# Refining an antibody Fv against NAD kinase

The starting design is an antibody Fv of 230 residues, and the model cannot place it reliably anywhere on its target, the NAD kinase (nadK) of Syntrophomonas wolfei subsp. wolfei. All structures and changes in binding described here are computed, not measured.

Target sequence: MKIILVNNRFKENTEKKAQEIAGQLSALNVEVIIDNGLDEPYAGTVDFIMVLGGDGTMLRAARRYGQRAIPVLGVNMGTVGFLSNIEINELAEYLPLILREEYSLEARMMLEVAVFQQQSLLTRVFCLNELLLRSNSPRMLSFALEISGQKLEPYRGDGLIVSTTTGSTAYSLSAGGPIADPQLDAFIVTPVASHIINKRPLVVSPEREISLHLLEEREAIIGIDGQIKMDFGAENRVLIKRAPHPLLMVNLKAKPFFTSIDRSLQRQ

Starting design: VH: QVQLVESGGGVVQPGRSLRLSCTASGFTFSNYGVHWVRQAPGKGLEWVAAISYEGSNKYYAESVKGRFTISRDNSKNILFLQMDSLRLEDTAVYYCAKDHLWFGRSSYGMDVWGQGTLVTFSS VL: DIQMTQSPSSVSASVGDRVTITCRASQSISSWLAWYQQKPGKAPKLLIYAARSLQSGVPSRFSGSGSGSDFTLTISSLQPEDFATYYCQQANSYPLTFGGGTKVEHK

Predicted starting complex, target first:
């Protein structure tokens, strides 16, 4: 059995804990690849991915490995999040179940984001939470949103969020978007500080294609999962589709989504 | 360089058929909707037909509906207009034009145009 | 079909003049209007899309305004190369339709 162990080397004690867990797994004849974010993603065949940390570490793992159909387990290191299943102090209890593959999987939709410069593909990335288009100056953006070739009235404001249902509790929520059940496949399109009074959040079929571009020369930014940032201008366009493969999240411990929302909202 | 070149115009008899072609280069043809627009001598512009980027949606002006067929071959970067049951009022220069909107089934306007091909009649 | 009424049908102007051309749609087309310039024997050239967005390579003396059903193309200071015919076109819904054109010619 070969496992990727994903951690964030810049978080205090996560590197030490990752080495400790790797040692425990090696003692059980499990081959361990450590991904701390510094090297290229491991390209070889693996059976399982274990993420040590919070939602941010899970987002990086999803971008790196989410299209490879590998089970991914979120292990919380003390910070409350939406994407972990078990706590670090429970890992020893669940490890036999992991090794025997006695767990269920929950599919989480991902976005495929293709960014173009004029007509040439500049980059393609996958993300779990959202794409953000926002102004990078005091001036508002004027931009077009298209859903499967259907043009909406032009947007004016600070920007737009296109999120998954998993991302509905992230930046989309702060911008006024709905909380969505992450078991649903959908796009959630949430304006950011819109000056157009009738621009409301939209919930859109995952079969749609979403495209964005600026209608005026402005300095803008595309953000991916709050972790990747790209300059965006009038010569750029972005195309967003449902990714070919969902993230396969491991479920070892029941964690009812709707009960978790109430607790998380109280803490905000 | 982005370019569209029409061909297939000429002199025909009323009631006959003609097929126009438009060859695209310098851009990813399959990303864009494309149009035919005509202009009779000394007259204004008249939109004729459009086809979506993947070819699944086709639209026609009422004046040509049932007589003209738009199609595209994305593997060869060619747009076609099959014109059947031609009438004297179809006399025009025919332009092909690329829509500004990529991956679109609607239109923002036509940002690249060909030089046009003339269709006229003999009796 | 959405009718596009363009006025005036022609305008006589001198270099340096401010020229204003109007276009009215028979029903609301939101902001989905394009403006084109055409010179004799040439294909049309896109100037403005989405009512006011300037196409790449078009001089800043051209501007568009309006929404709903009433739209304006303005040339702030006419240049010799601007003598041409101008067309508006609604891009809101198929079938697409053009205005009748406005010829801008030497005084």
């Amino acid at each position: 059995m070969k496992i990727i162990l994903v951690n964030n080397r810049f978080k205090e004690n996560t590197e030490k804990k990752a080495q400790e867990i790797a040692g425990q797994l090696s003692a059980l004849n499990v081959e361990v690849i450590i991904d701390n974010g510094l090297d290229e993603p491991y390209a070889g065949t693996v059976d399982f991915i274990m993420v040590l940390g919070g939602d941010g570490t899970m987002l990086r793992a999803a971008r790196r490995y989410g299209q490879r159909a590998i089970p991914v387990l979120g292990v919380n290191m003390g910070t409350v999040g939406f994407l972990s299943n078990i706590e670090i102090n429970e890992l020893a209890e669940y490890l036999p179940l992991i090794l025997r593959e006695e767990y269920s999987l929950e599919a989480r939709m991902m976005l495929e984001v293709a960014v173009f410069q004029q007509q040439s593909l500049l980059t393609r990335v996958f993300c779990l939470n959202e794409l953000l288009l926002r102004s990078n100056s005091p001036r508002m953006l004027s931009f077009a949103l298209e859903i499967s070739g259907q043009k909406l009235e032009p947007y004016r404001g600070d920007g737009l969020i296109v999120s998954t249902t998993t991302g509905s509790t992230a930046y989309s929520l702060s911008a006024g978007g709905p909380i969505a059940d992450p078991q649903l496949d959908a796009f959630i399109v949430t304006p950011v500080a819109s000056h157009i009074i009738n621009k409301r959040p939209l919930v859109v079929s995952p079969e749609r294609e979403i495209s964005l571009h600026l209608l005026e020369e402005r300095e803008a930014i595309i953000g991916i999962d709050g972790q990747i940032k790209m300059d965006f201008g009038a010569e750029n366009r972005v195309l967003i589709k449902r990714a070919p493969h969902p993230l396969l999240m491991v479920n070892l411990k029941a964690k009812p989504f709707f009960t978790s929302i109430d607790r998380s909202l109280q803490r905000q | 360089q982005v370019q569209l070149v029409e061909s297939g115009g000429g002199v025909v008899q009323p009631g006959r058929s003609l097929r126009l072609s438009c060859t695209a280069s310098g851009f990813t043809f399959s990303n864009y909707g494309v149009h035919w627009v005509r202009q009779a001598p000394g007259k204004g512009l008249e939109w004729v037909a459009a086809i979506s980027y993947e070819g699944s949606n086709k639209y026609y002006a009422e004046s040509v509906k049932g007589r003209f067929t738009i199609s595209r071959d994305n593997s060869k970067n060619i747009l076609f207009l099959q014109m059947d049951s031609l009438r004297l009022e179809d006399t025009a220069v025919y332009y092909c034009a690329k829509d500004h909107l990529w991956f679109g089934r609607s239109s923002y306007g036509m940002d690249v145009w060909g030089q046009g091909t003339l269709v006229t009649f003999s009796s | 079909d959405i009718q596009m009424t363009q006025s005036p049908s022609s305008v006589s102007a001198s270099v340096g003049d401010r020229v204003t051309i109007t276009c009215r749609a028979s029903q609301s087309i939101s902001s989905w209007l394009a403006w084109y310039q055409q010179k004799p024997g040439k294909a049309p050239k896109l100037l403005i899309y989405a009512a006011r967005s300037l196409q790449s390579g078009v001089p800043s003396r051209f501007s568009g305004s309006g929404s709903g059903s009433d739209f304006t193309l303005t040339i702030s200071s006419l240049q010799p190369e601007d003598f041409a015919t101008y067309y508006c076109q609604q891009a809101n819904s198929y079938p697409l339709t053009f205005g009748g054109g406005t010829k801008v010619e030497h005084k």

Binder residues carry H: for the heavy chain or L: for the light chain, while target residues have no prefix. Numbering runs sequentially along each chain and follows no antibody scheme. Each step mutates the parent sequence, meaning the best design so far, and is judged against it.

## 1. H:T28K + L:S28G

The binder bearing H:T28K + L:S28G is predicted to stick to the target as poorly as the parent sequence, which stays in place. One mutation adds a positive charge to CDR-H1, and the other removes a small polar side chain from CDR-L1. Neither design docks convincingly, so there are no contacts to compare.

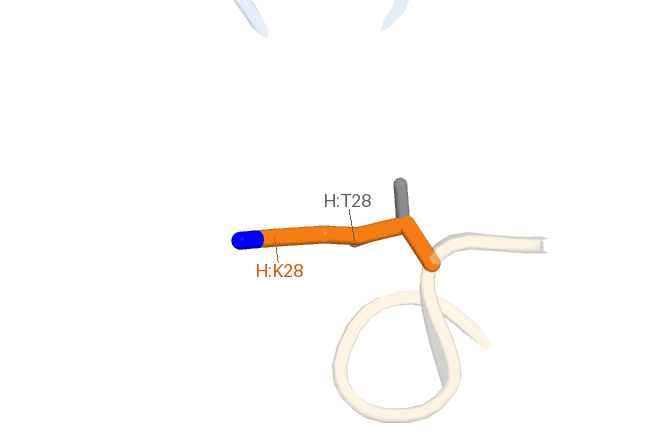
H:T28K is shown with the old binder laid onto the new pose, old side chain gray and new one orange; target residues, blue in close-ups, are too distant to appear here. Each close-up shows one of several predicted models, with close polar atoms joined by dashes; the text goes by what most predictions agree on, which may be fewer bonds.

## 2. H:Y108W

In silico, H:Y108W should not alter the poor affinity for the target. Tryptophan offers a broader aromatic surface in CDR-H3, but the Fv still finds no definite site. The mutation is dropped.

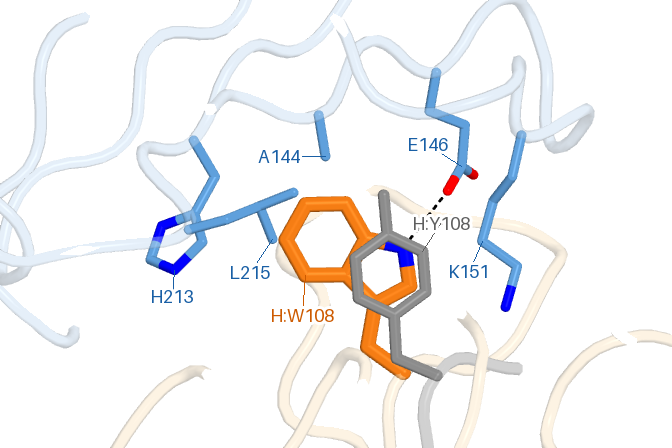
H:Y108W is shown with target residues A144, E146, K151, H213 and L215.

## 3. L:S28G + L:S31T

For L:S28G + L:S31T, the model expects binding to hold at the same poor level. Glycine allows CDR-L1 more backbone freedom and threonine adds a methyl group, yet the placement remains uncertain. The starting design is still the parent sequence.

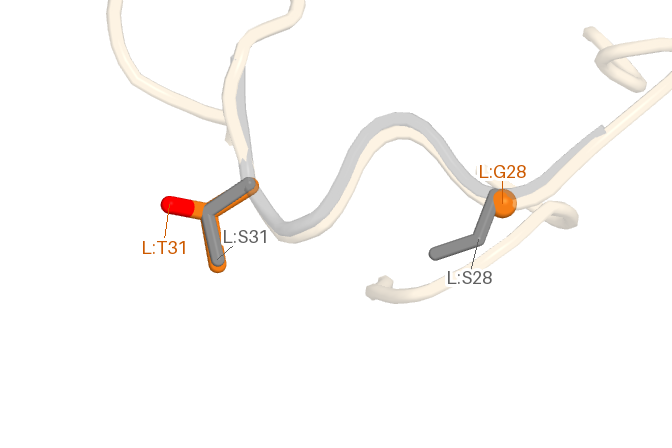
L:S28G + L:S31T is shown with the old binder laid onto the new pose and no target residue near enough to draw.

## 4. H:G104S + L:Y94F

With H:G104S + L:Y94F, the predicted hold on the target tightens greatly, and this becomes the parent sequence. The Fv now adopts a defined pose. In CDR-H3, H:S104 hydrogen bonds to E146, whose carboxylate is a natural partner for a hydroxyl. In CDR-L3, L:F94 makes no consistent contact with the target.

Serine is the tempting explanation, since replacing glycine can also restrain a loop. However, the mutations arrive together, so neither can take the credit alone.

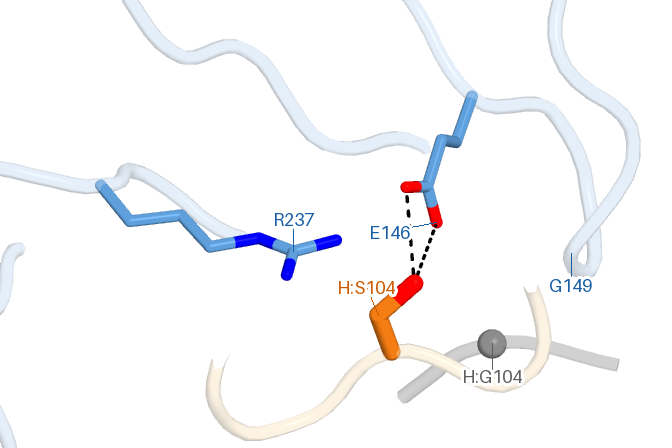
H:G104S is shown with target residues E146, G149 and R237.

## 5. H:V34M + H:G55A

Against the parent sequence, H:V34M + H:G55A likely ties on predicted binding. These positions, in CDR-H1 and CDR-H2 respectively, do not engage the target steadily before or after, which may be why their added bulk matters little. The pair is not kept.

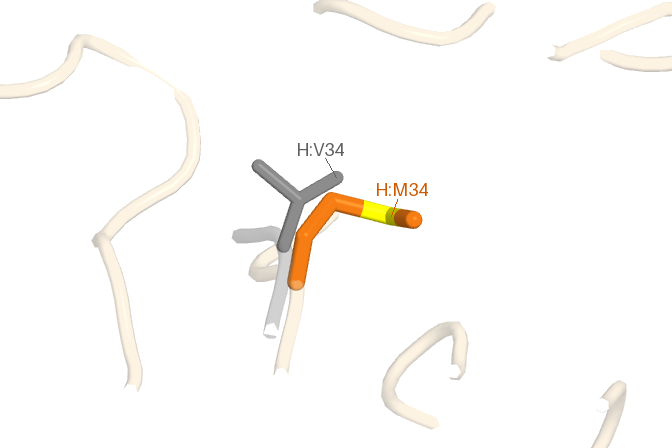
H:V34M is shown with no target residue near enough to draw.

## 6. H:Y32F + H:W102Y

The binder bearing H:Y32F + H:W102Y is predicted to stick far worse than the parent sequence and is discarded. In the parent, H:Y32 of CDR-H1 rests against Q119 and hydrogen bonds to it. H:W102 of CDR-H3 lies against Q118, Q119 and R237, with its backbone bonded to R237.

The variant has no dependable pose. Phenylalanine lacks tyrosine's hydroxyl, and tyrosine covers less surface than tryptophan. This step alone cannot tell which loss matters.

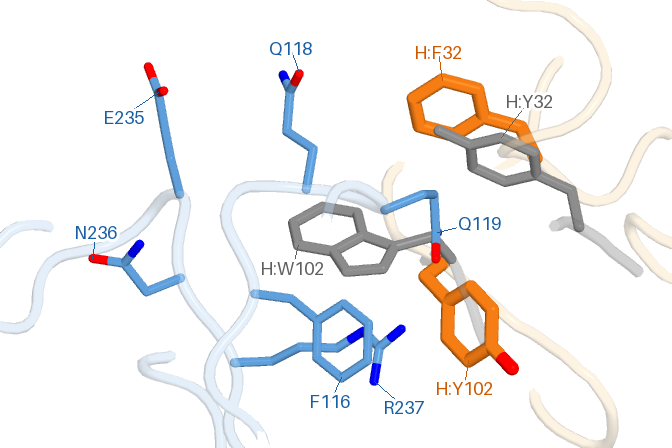
H:Y32F + H:W102Y is shown with target residues F116, Q118, Q119, E235, N236 and R237.

## 7. H:Y32F + L:S53T

In silico, H:Y32F + L:S53T should leave affinity about the same. H:F32 loses steady contact with Q119. In CDR-L2, L:S53 hydrogen bonds to the backbone of L215, whereas L:T53 only grazes that residue. The bond from H:S106 to K151 also disappears.

These polar contacts seem dispensable, perhaps because water can satisfy the same groups. The parent sequence stays.

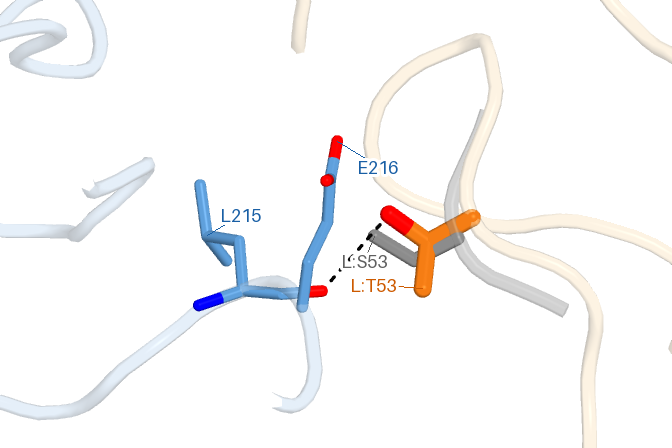
L:S53T is shown with target residues L215 and E216.

## 8. H:Y32F + H:V34M + H:F103M + L:S53T

For H:Y32F + H:V34M + H:F103M + L:S53T, the model expects binding to hold roughly level. In CDR-H3, H:M103 lies against H213 and R237, whereas H:F103 meets the ring of F116. H:F32 leaves Q119 and just brushes Q118, L:T53 shifts from L215 to E216, and H:M34 makes no lasting contact.

Elsewhere, H:N31 gains contacts with Q118 and Q119, and H:Y53 with Q119. H:W102 loses its packing with Q118 and R237, and H:S104 loses its bond to E146. Gains plausibly offset losses, and the H:S104 bond appears not to be essential in this arrangement. The parent sequence is retained.

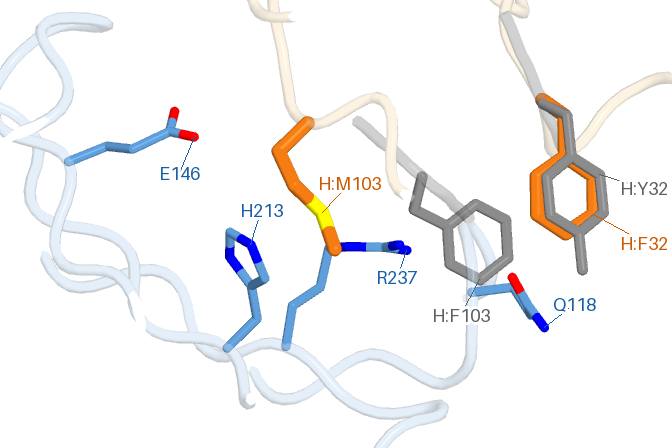
H:Y32F + H:F103M is shown with the old binder laid onto the new pose, beside target residues Q118, E146, H213 and R237.

## 9. H:Y32F

With H:Y32F, the modelled hold on the target is essentially unchanged, and the mutation is not kept. The ring still leans on Q119 without the hydrogen bond. L:W32 trades L215 for L152, L:A50 picks up L215, and H:S106 loses its bond to K151.

This single mutation helps interpret step 6. Since removing the hydroxyl is tolerated, that large loss probably stems from H:W102Y, alone or in combination.

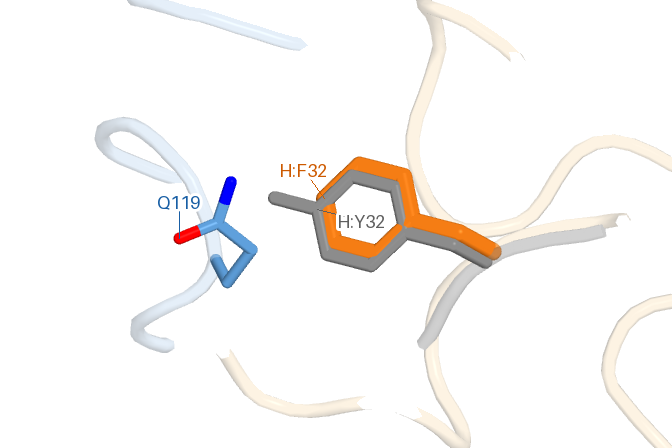
H:Y32F is shown with target residue Q119.

## 10. H:V34M + H:E54R + H:K58E + L:S30R

Against the parent sequence, H:V34M + H:E54R + H:K58E + L:S30R likely wins on predicted binding, and all four mutations are carried forward. In CDR-L1, L:S30 touches only E153. The longer L:R30 lies along L152 and E153 and hydrogen bonds to the backbone of K151. Its positive charge may also suit the acidic E153.

Meanwhile, H:R105 gains a bond to the S148 backbone and contact with G149, and L:A50 meets L215. H:M34 and the CDR-H2 charge reversals make no stable target contact. The structure therefore points to L:S30R, although this step does not isolate it.

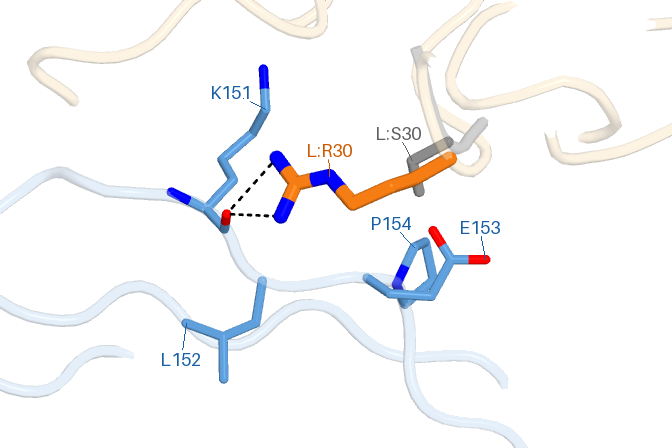
L:S30R is shown with target residues K151, L152, E153 and P154.

## 11. H:W102S + H:S104N + L:S31E

The binder bearing H:W102S + H:S104N + L:S31E is expected to stick far worse than the parent sequence and is set aside. In the parent, H:W102 covers F116, Q119 and R237, and H:S104 bonds to E146. L:S31 bonds to E153 through both backbone and side chain while resting on P154.

The variant cannot be placed reliably. Serine removes the large indole, asparagine may crowd E146, and glutamate may repel E153. Any of these could contribute.

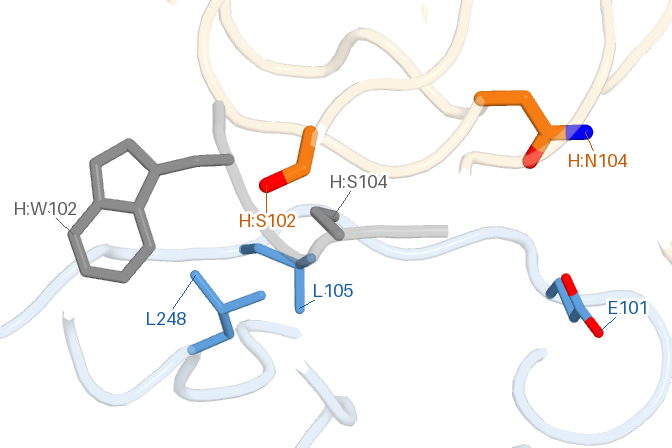
H:W102S + H:S104N is shown with the old binder laid onto the new pose, beside target residues E101, L105 and L248.

## 12. L:R30S

In silico, L:R30S should lower affinity sharply, so the arginine stays. The reversion removes the side chain that reaches K151, L152 and E153, and the Fv no longer has a clear pose.

This isolates L:R30 as important in the current parent sequence. Yet the design from step 4 docks with serine here, so the dependence seems tied to the heavy-chain mutations of step 10. The contacts do not explain why.

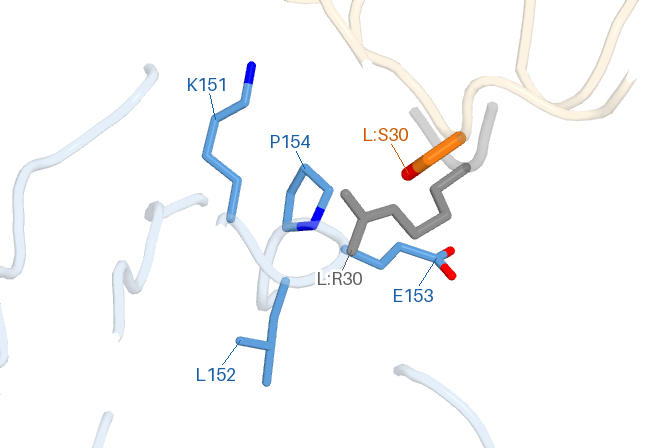
L:R30S is shown with target residues K151, L152, E153 and P154.

## 13. H:L101I

For H:L101I, the model expects binding to rise, and the mutation joins the parent sequence. Leucine at this CDR-H3 position touches H213 and R237, while isoleucine keeps only H213. The gains appear elsewhere, as H:Y108 settles against A144 and L215, and L:W32 against L152.

Isoleucine branches closer to the backbone than leucine. It may therefore shape the loop so that other side chains fit these hydrophobic residues better.

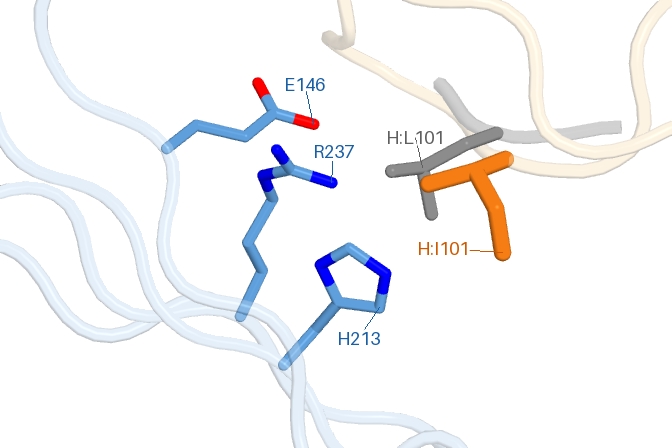
H:L101I is shown with target residues E146, H213 and R237.

## 14. H:W102H + H:R105Y + L:Y49W

With H:W102H + H:R105Y + L:Y49W, the computed hold on the target loosens greatly, and the parent sequence stands. H:H102 retains R237 and engages Q118, but gives up tryptophan's contacts with F116, Q119 and N236. H:Y105 still touches G149 but cannot form arginine's salt bridge with E209. In the framework, L:W49 meets H213 and L215 but lacks tyrosine's bond to the L215 backbone.

H:T28 takes over bonding to Q119 from H:N31 and H:Y32, and H:Y108 loses A144. The new contacts apparently fail to compensate, though no single mutation can be blamed.

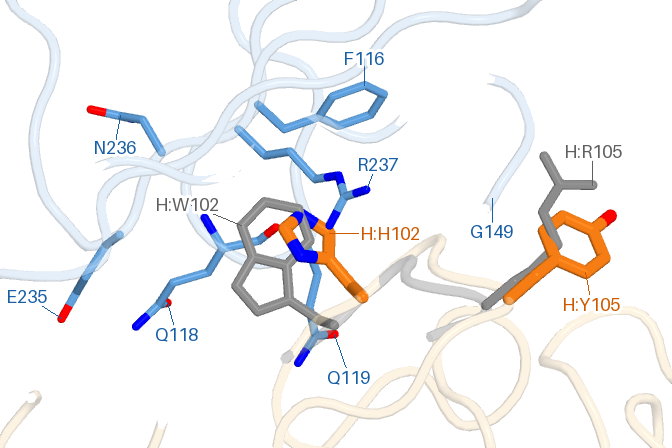
H:W102H + H:R105Y is shown with target residues F116, Q118, Q119, G149, E235, N236 and R237.

## The resulting design

The best design comes from step 13 and carries H:V34M + H:E54R + H:K58E + H:L101I + H:G104S + L:S30R + L:Y94F. It is predicted to bind far better than the start, with moderate confidence in the modelled interface.

Final design: VH: QVQLVESGGGVVQPGRSLRLSCTASGFTFSNYGMHWVRQAPGKGLEWVAAISYRGSNEYYAESVKGRFTISRDNSKNILFLQMDSLRLEDTAVYYCAKDHIWFSRSSYGMDVWGQGTLVTFSS VL: DIQMTQSPSSVSASVGDRVTITCRASQSIRSWLAWYQQKPGKAPKLLIYAARSLQSGVPSRFSGSGSGSDFTLTISSLQPEDFATYYCQQANSFPLTFGGGTKVEHK

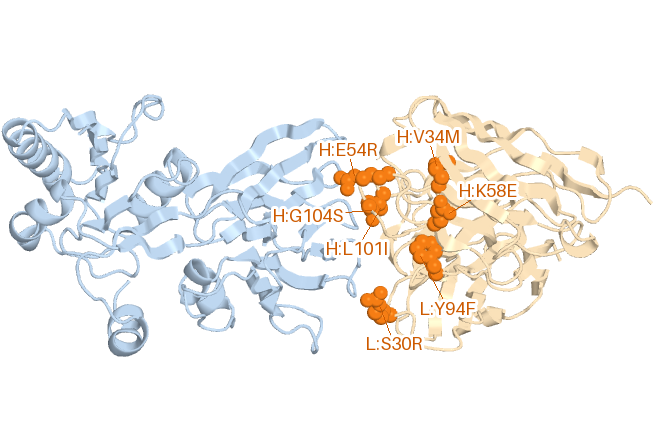
The whole final complex is shown with the target pale blue, the binder pale orange and side chains that differ from the start as orange spheres.

## What this target wants from a binder

The predictions favor a CDR-H3 that lays large side chains across the target's strands. H:W102 covers F116, N236, R237 and the loop residue Q119. H:Y108 spans A144, H213 and L215 and bonds to E146. Isoleucine is preferred to leucine at H:101, while H:103 tolerates methionine in the one combination tried. The best design also pairs a small hydroxyl at H:104 with E146 and a positive charge at H:105 with E209, though neither is tested alone.

In the light chain, the predictions favor hydrogen bonds and close packing along the target loop from K151 to P154, supplied by the long L:R30, the small L:S31 and the aromatic L:W32. L:Y49 adds a bond to the L215 backbone. The hydrogen bonds from H:Y32 and L:S53 appear optional.

The clearest change to avoid in this background is shortening L:R30 to serine. Every variant with a smaller residue at H:102 also has far worse predicted binding, although each carries other mutations. On weaker evidence, avoid placing an acid at L:31 beside E153 or removing the positive charge that faces E209.